Researcher: A glutamate on one strand of the target meets both arginine and serine side chains from our 63-residue minibinder. The target is a nuclear transport factor 2 family protein from Flavobacteriaceae.

Target sequence: MDYVKKAQEFLDKAYSGDMDGAREMLHEDMVLKMGGNSALAGEHQGKDGFFGNFGKMMELSQGSYKLTKVHEWVNADKKALLIAEEYVEKNGKEYKFDRIVQYSFDGDLINYVRIYEGDPEIADAAFS

Starting binder: MPERRSTIGDTSPDAVYRFAAHRSRPGLSDRMRYNVFNALVPGPDEPDVPFDEFMAMLEEVRQ

Predicted starting complex, target first:
């Protein structure tokens, strides 16, 4: 299976506002593990945990959070890795930081997402 | 421009150290290379490899 293509489809749905379509790609029992030490950090259970954490991320970044650059996609067995530069702007400051988003699959569905912070100090400030 | 995309079939530690160290990724920090390793090698219930252990192996592969 092309796990990168599946992860790209998930992101395209979420960023285009097709939230029902995005939810259909997540396993009922999926887990998000969020790196760093902000209020977003830790494990978040289920589809509601995943999207709740995303909503909080948008709130903490005052709506400015965005993916600005894809460094690389990595396809592995039952996994896709997104290696990206991300961006937040708030209170007159810009934050640029690298992260990895790991999408792990059980069959066709994402059952685990882990976000690794490459610049955790910057990310913690962006989401403070 | 086409997105940079890689495929890795062999996730043994040696293969992943070489993958993470690959020179075509000159813009990635050592922390990011460490993150690549931890995304590919430990199982879902296994802890991350210690950073110092990763760095020692990365240095060996780079030689």
């Amino acid at each position: 299976m092309d796990y990168v293509k599946k992860a790209q489809e998930f992101l395209d749905k979420a960023y285009s506002g097709d939230m029902d379509g995005a939810r259909e790609m997540l396993h009922e029992d999926m887990v998000l593990k969020m790196g760093g030490n902000s209020a977003l950090a830790g494990e978040h259970q289920g589809k509601d945990g995943f999207f709740g954490n995303f909503g909080k991320m948008m709130e903490l970044s005052q709506g400015s959070y965005k993916l600005t650059k894809v460094h690389e996609w990595v396809n592995a067995d039952k996994k896709a890795l997104l290696i990206a530069e991300e961006y937040v702007e708030k209170n007159g400051k810009e934050y640029k930081f690298d992260r990895i988003v790991q999408y792990s699959f059980d069959g066709d569905l994402i059952n685990y997402v882990r976000i690794y912070e490459g610049d955790p100090e910057i990310a913690d400030a962006a989401f403070s | 421009m086409p997105e940079r995309r890689s495929t890795i079939g062999d996730t043994s530690p040696d293969a992943v150290y070489r993958f993470a160290a690959h020179r075509s990724r000159p813009g990635l920090s050592d922390r990011m290379r460490y993150n690549v390793f931890n995304a590919l090698v430990p199982g879902p219930d296994e802890p991350d490899v210690p950073f110092d252990e990763f760095m020692a192996m990365l240095e060996e592969v780079r030689q």

How do they fit together?

Modeller: The structures and binding effects here are all computed, and none is measured. That glutamate is the target's E72. Beside it, the binder's strand pairs with target W73 and N75, while its second helix lies across target L81, I100 and Y116. Each trial is compared with the parent, the best design so far.

Researcher: Binder loop residue R25 rests against target E72 and forms a salt bridge with it. What does R25S do?

Modeller: It is predicted to improve binding and becomes the parent. Serine still touches E72, and a backbone hydrogen bond replaces the salt bridge. A shorter side chain may let the loop settle closer.

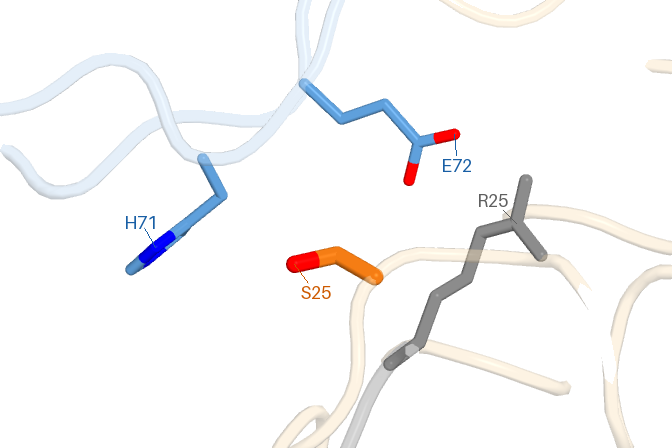
R25S beside target H71 and E72, with the old side chain gray, the new one orange and target residues blue. Throughout, dashed lines are the polar contacts of just the one model drawn; only those that persist from model to model count as bonds in the text.

Researcher: Y34, in the binder's second helix, makes no lasting contact with the target. What about Y34W?

Modeller: It ranks level with the parent and is not kept. Tryptophan finds no steady partner either. Elsewhere, binder R31 reaches target P120, while binder E3 loses its hydrogen bond to target Q8.

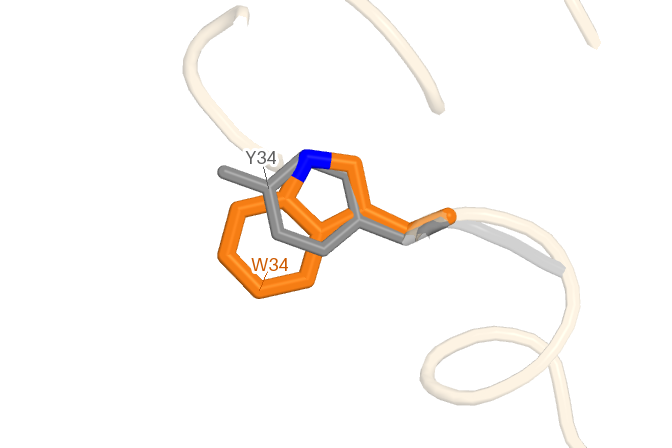
Y34W, with no target residue near enough to draw.

Researcher: I8 in the binder's strand pairs its backbone with target N75 and leans on A76. How does I8M fare?

Modeller: Predicted binding is weaker. Methionine preserves the pairing but touches target V74 instead of A76, and binder L28 leaves target I83. Branched isoleucine may hold the strand's shape better.

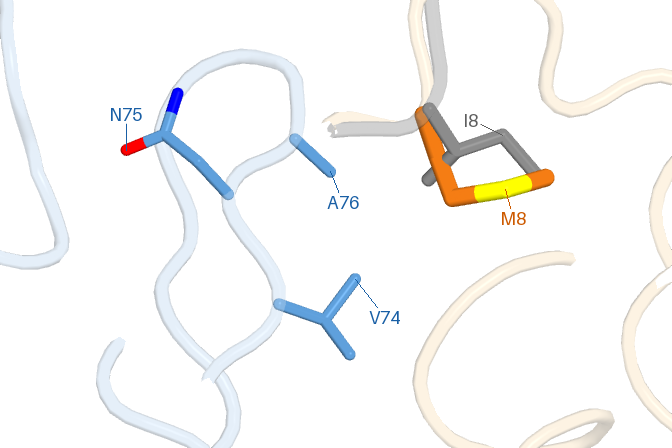
I8M near target V74, N75 and A76.

Researcher: Binder helix residue N35 touches target I100 and Y116 and hydrogen-bonds to the E117 backbone. Binder loop residue D48 forms a salt bridge with target R114. What happens with N35D/D48N?

Modeller: The pair scores far below the parent. D35 keeps only Y116, N48 has no steady partner, and binder R31, M32 and V36 also lose contacts. Aspartate lacks the amide's hydrogen-bond donor and asparagine lacks the charge, so either edit could be responsible.

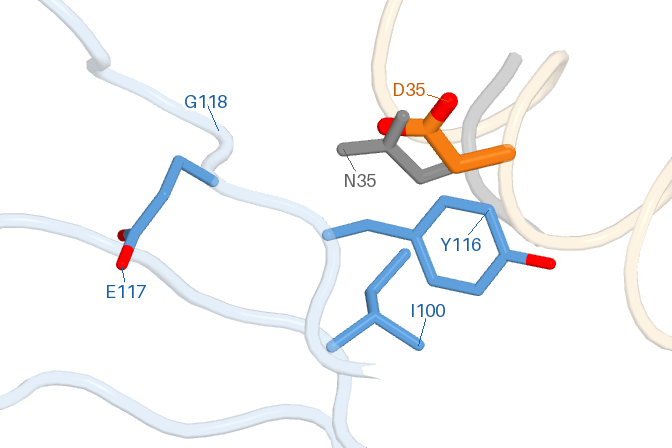
N35D among target I100, Y116, E117 and G118.

Researcher: R5 in the binder's strand makes a salt bridge to target D2 and touches V4. And R5V?

Modeller: Predicted binding is about the same, so arginine stays. Valine gives up the salt bridge but sits against target V4 and W73, which may compensate.

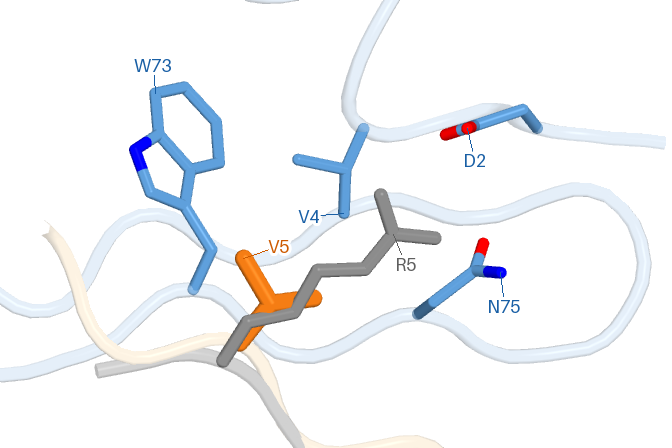
R5V with target D2, V4, W73 and N75.

Researcher: What about D48E, lengthening the binder's salt-bridge partner for target R114?

Modeller: That is predicted to destabilize the complex. The salt bridge survives, so the contacts don't explain the drop. The more flexible side chain may cost more to hold in place.

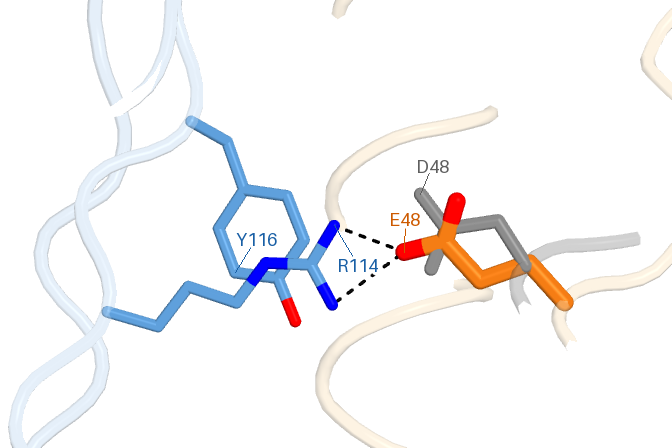
D48E beside target R114 and Y116.

Researcher: Neither M1, at the binder's tip, nor Y34 steadily touches the target. How does M1G/Y34W rank?

Modeller: Higher, and both edits enter the parent. Neither new residue engages the target, so the contacts offer no reason. Y34W alone changed little, which points to M1G or the combination.

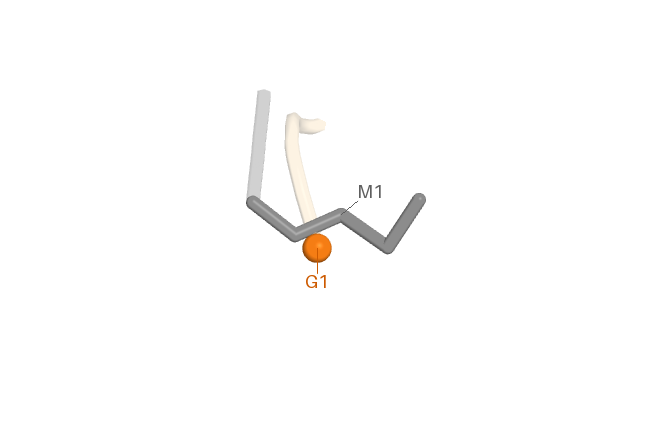
M1G, with no target residue close enough to show.

Researcher: Binder S25 now hydrogen-bonds to the backbone of target H71 and, through its own backbone, to E72. What does S25P do?

Modeller: The ranking hardly moves, and serine stays. Proline trades those bonds for packing against the same residues, while the backbone of binder A39 gains a hydrogen bond to target Q102. The gains and losses may cancel.

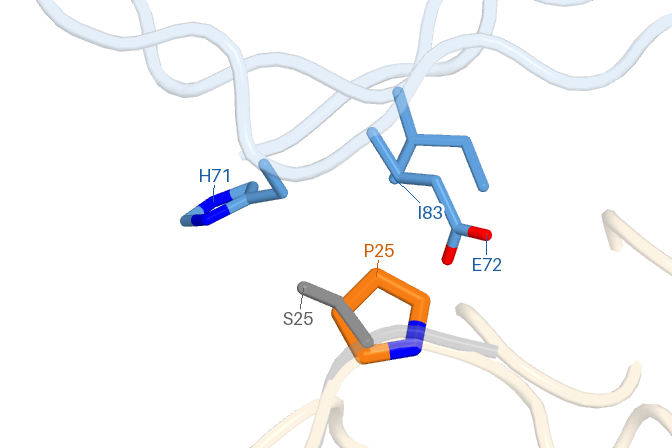
S25P near target H71, E72 and I83.

Researcher: Binder R5 contacts target D2 and V4, and the backbone of binder helix residue N38 hydrogen-bonds to target Y116. What comes of R5W/N38F?

Modeller: Predicted binding is much weaker. W5 lies against target D2, V4 and K5, and F38 against Y116, but the salt bridge and hydrogen bond are gone. Binder D48 also loses target R114, though binder L40 gains target V74. The bulky rings may displace polar contacts, but neither edit is isolated.

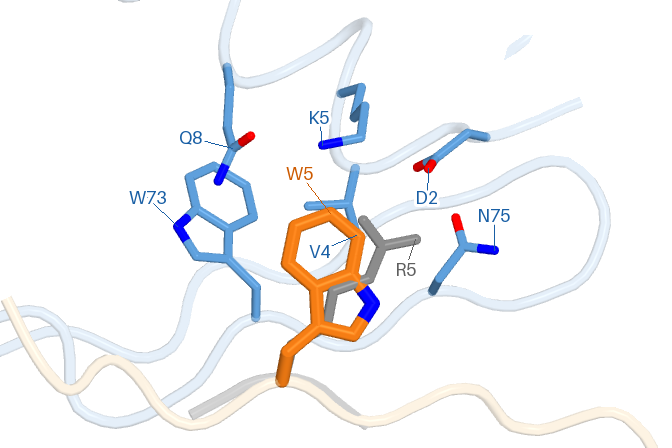
R5W with target D2, V4, K5 and W73.

Researcher: Binder loop residue E3 sits against target V70, and strand residue T7 only grazes target N75. And E3D/T7A?

Modeller: It scores alongside the parent and is not carried forward. D3 touches target W73 instead, and alanine still brushes N75, suggesting some tolerance at these positions.

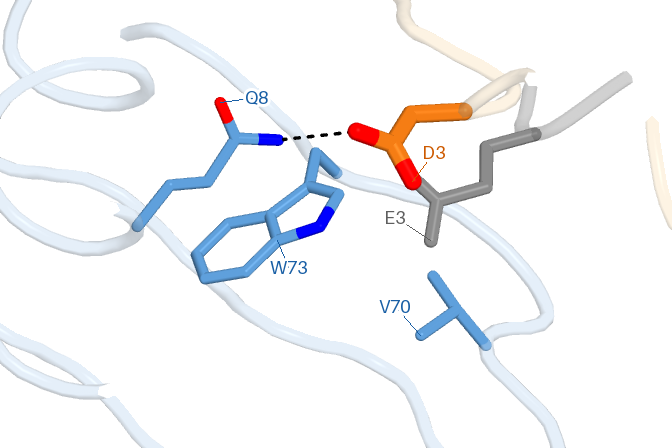
E3D near target Q8, V70 and W73.

Researcher: What about N38V, where the binder's backbone hydrogen-bonds to target Y116?

Modeller: It is predicted to impair binding. Like phenylalanine, valine touches Y116 without the hydrogen bond. Since that bond comes from the backbone, asparagine probably helps indirectly, by supporting the local shape of the helix.

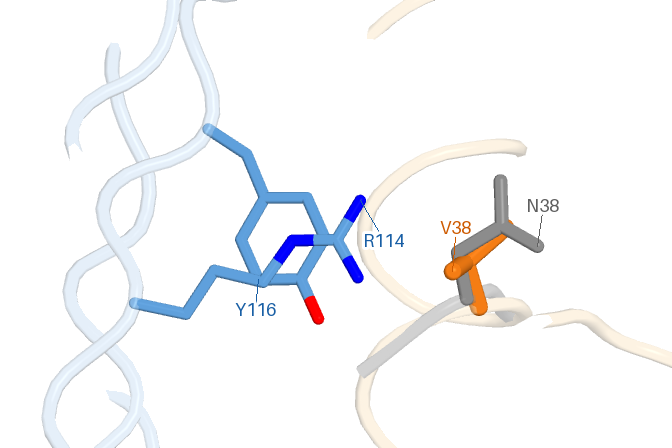
N38V beside target R114 and Y116.

Researcher: F19, in the binder's first helix, rests on target V74. M32, in the second, nestles among target D98, R99, I100 and G118. How does F19I/M32E do?

Modeller: It ranks far lower, and its placement on the target is too uncertain to describe contacts. Glutamate may be poorly tolerated near acidic D98 and nonpolar I100, or the lost aromatic ring may matter. This trial cannot separate them.

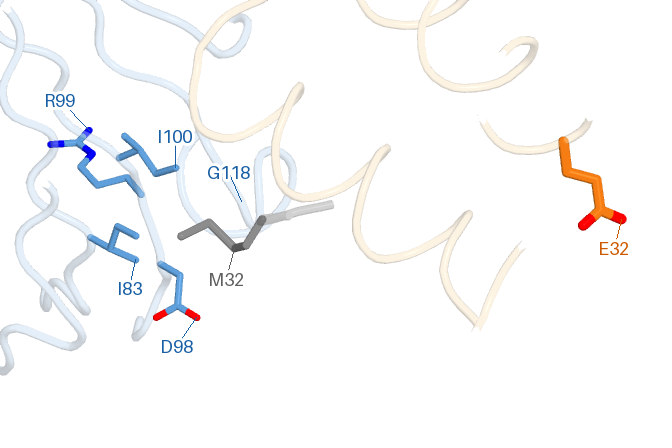
M32E laid onto the parent's pose, with target I83, D98, R99, I100 and G118.

Researcher: Binder loop residue R23 only skims target E72. What does R23V do?

Modeller: It is predicted to stabilize the complex and joins the parent. Valine packs against E72, and binder S24 now hydrogen-bonds to that glutamate through backbone and side chain, although binder S25 loses its bond to target H71. The compact side chain may reseat the loop.

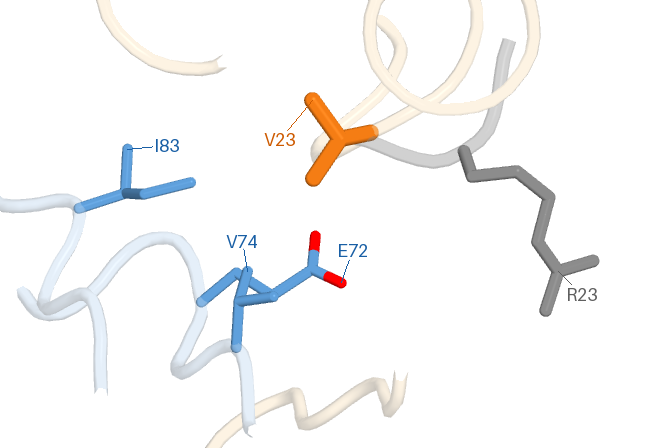
R23V near target E72, V74 and I83.

Researcher: With that valine lying against target E72, what about V23Q?

Modeller: It scores below the parent. Glutamine makes only glancing contact with target E72, V74 and I83. Binder S25 regains H71, but binder E3 loses its hydrogen bond to target W73, R4 its salt bridge to E72, and T7 its packing on N75. Like arginine, glutamine may be too long and flexible to sit snugly.

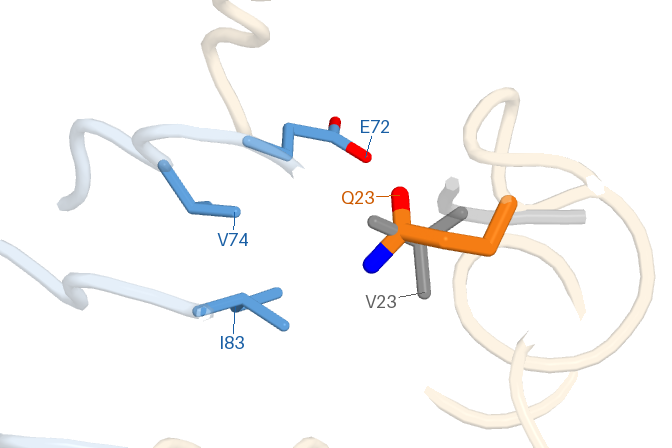
V23Q beside target E72, V74 and I83.

Researcher: Binder strand residue S6 hydrogen-bonds to target E72 and pairs with the W73 and N75 backbones. Binder helix residue V36 touches target I100. What happens with S6D/V36M?

Modeller: Predicted binding weakens. The pairing holds, but D6 puts negative charge beside E72, and M36 only brushes target L81, I83 and I100. Binder S25 and A39 gain hydrogen bonds, while E72 loses its salt bridge with binder R4 and its bond to the S24 backbone. Repulsion is plausible, though a poor methionine fit could contribute.

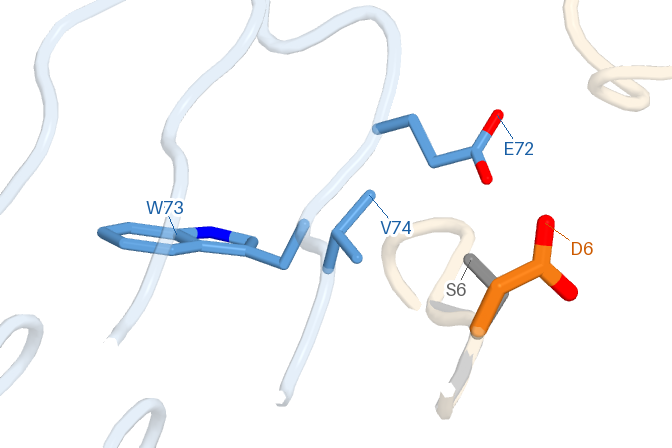
S6D with target E72, W73 and V74.

Researcher: In this parent, binder I8 makes just its backbone pairing with target N75. How does I8M fare here?

Modeller: It ranks far lower, a larger drop than before. The pairing persists, but binder E3 and T7 lose their packing on target W73 and N75, and R4 its salt bridge to E72. Isoleucine seems to help position this whole stretch.

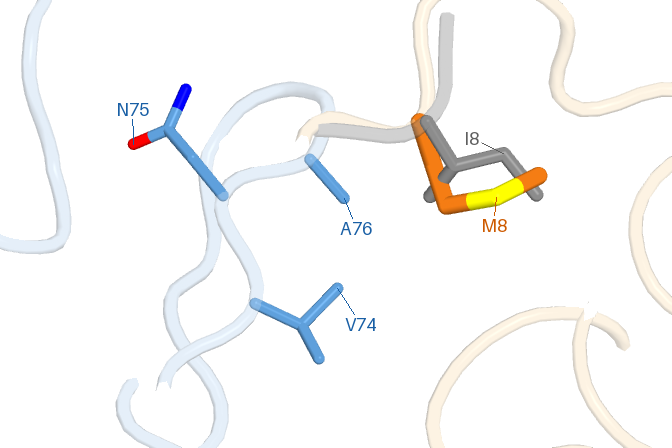
I8M beside target V74, N75 and A76.

Researcher: Which design is best overall?

Modeller: The one carrying M1G/R23V/R25S/Y34W, which scores far above the start and has a confidently predicted interface.

Its sequence: GPERRSTIGDTSPDAVYRFAAHVSSPGLSDRMRWNVFNALVPGPDEPDVPFDEFMAMLEEVRQ

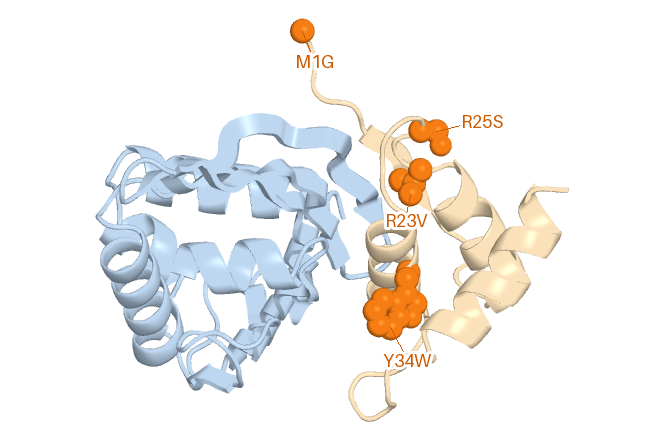
The final complex, with the target pale blue, the binder pale orange and side chains differing from the start as orange spheres.

Researcher: So what does this target want from a binder?

Modeller: The predictions favor a strand paired with target W73 and N75, with isoleucine rather than methionine at binder position 8. Around target E72, they favor the binder's positive R4, hydrogen bonds from S6 and S24, and compact loop residues: valine at 23 and serine or proline at 25. A salt bridge is not automatically an advantage, since those from binder positions 5 and 25 are dispensable in the predictions.

The best design also keeps nonpolar F19 on target V74, M32 and V36 on target I100, and A39 and L40 on target L81. Asparagines at 35 and 38 meet target Y116, and the short acid D48 meets target R114. Support for binder S6, F19, M32, N35 and V36 comes only from paired edits, and R4, S24, A39 and L40 are never varied.

The predictions argue against long polar side chains at binder position 23, nonpolar replacements at 38 and glutamate at 48. Less certainly, they disfavor acids at 6, 32 and 35, each near an acidic residue of the target.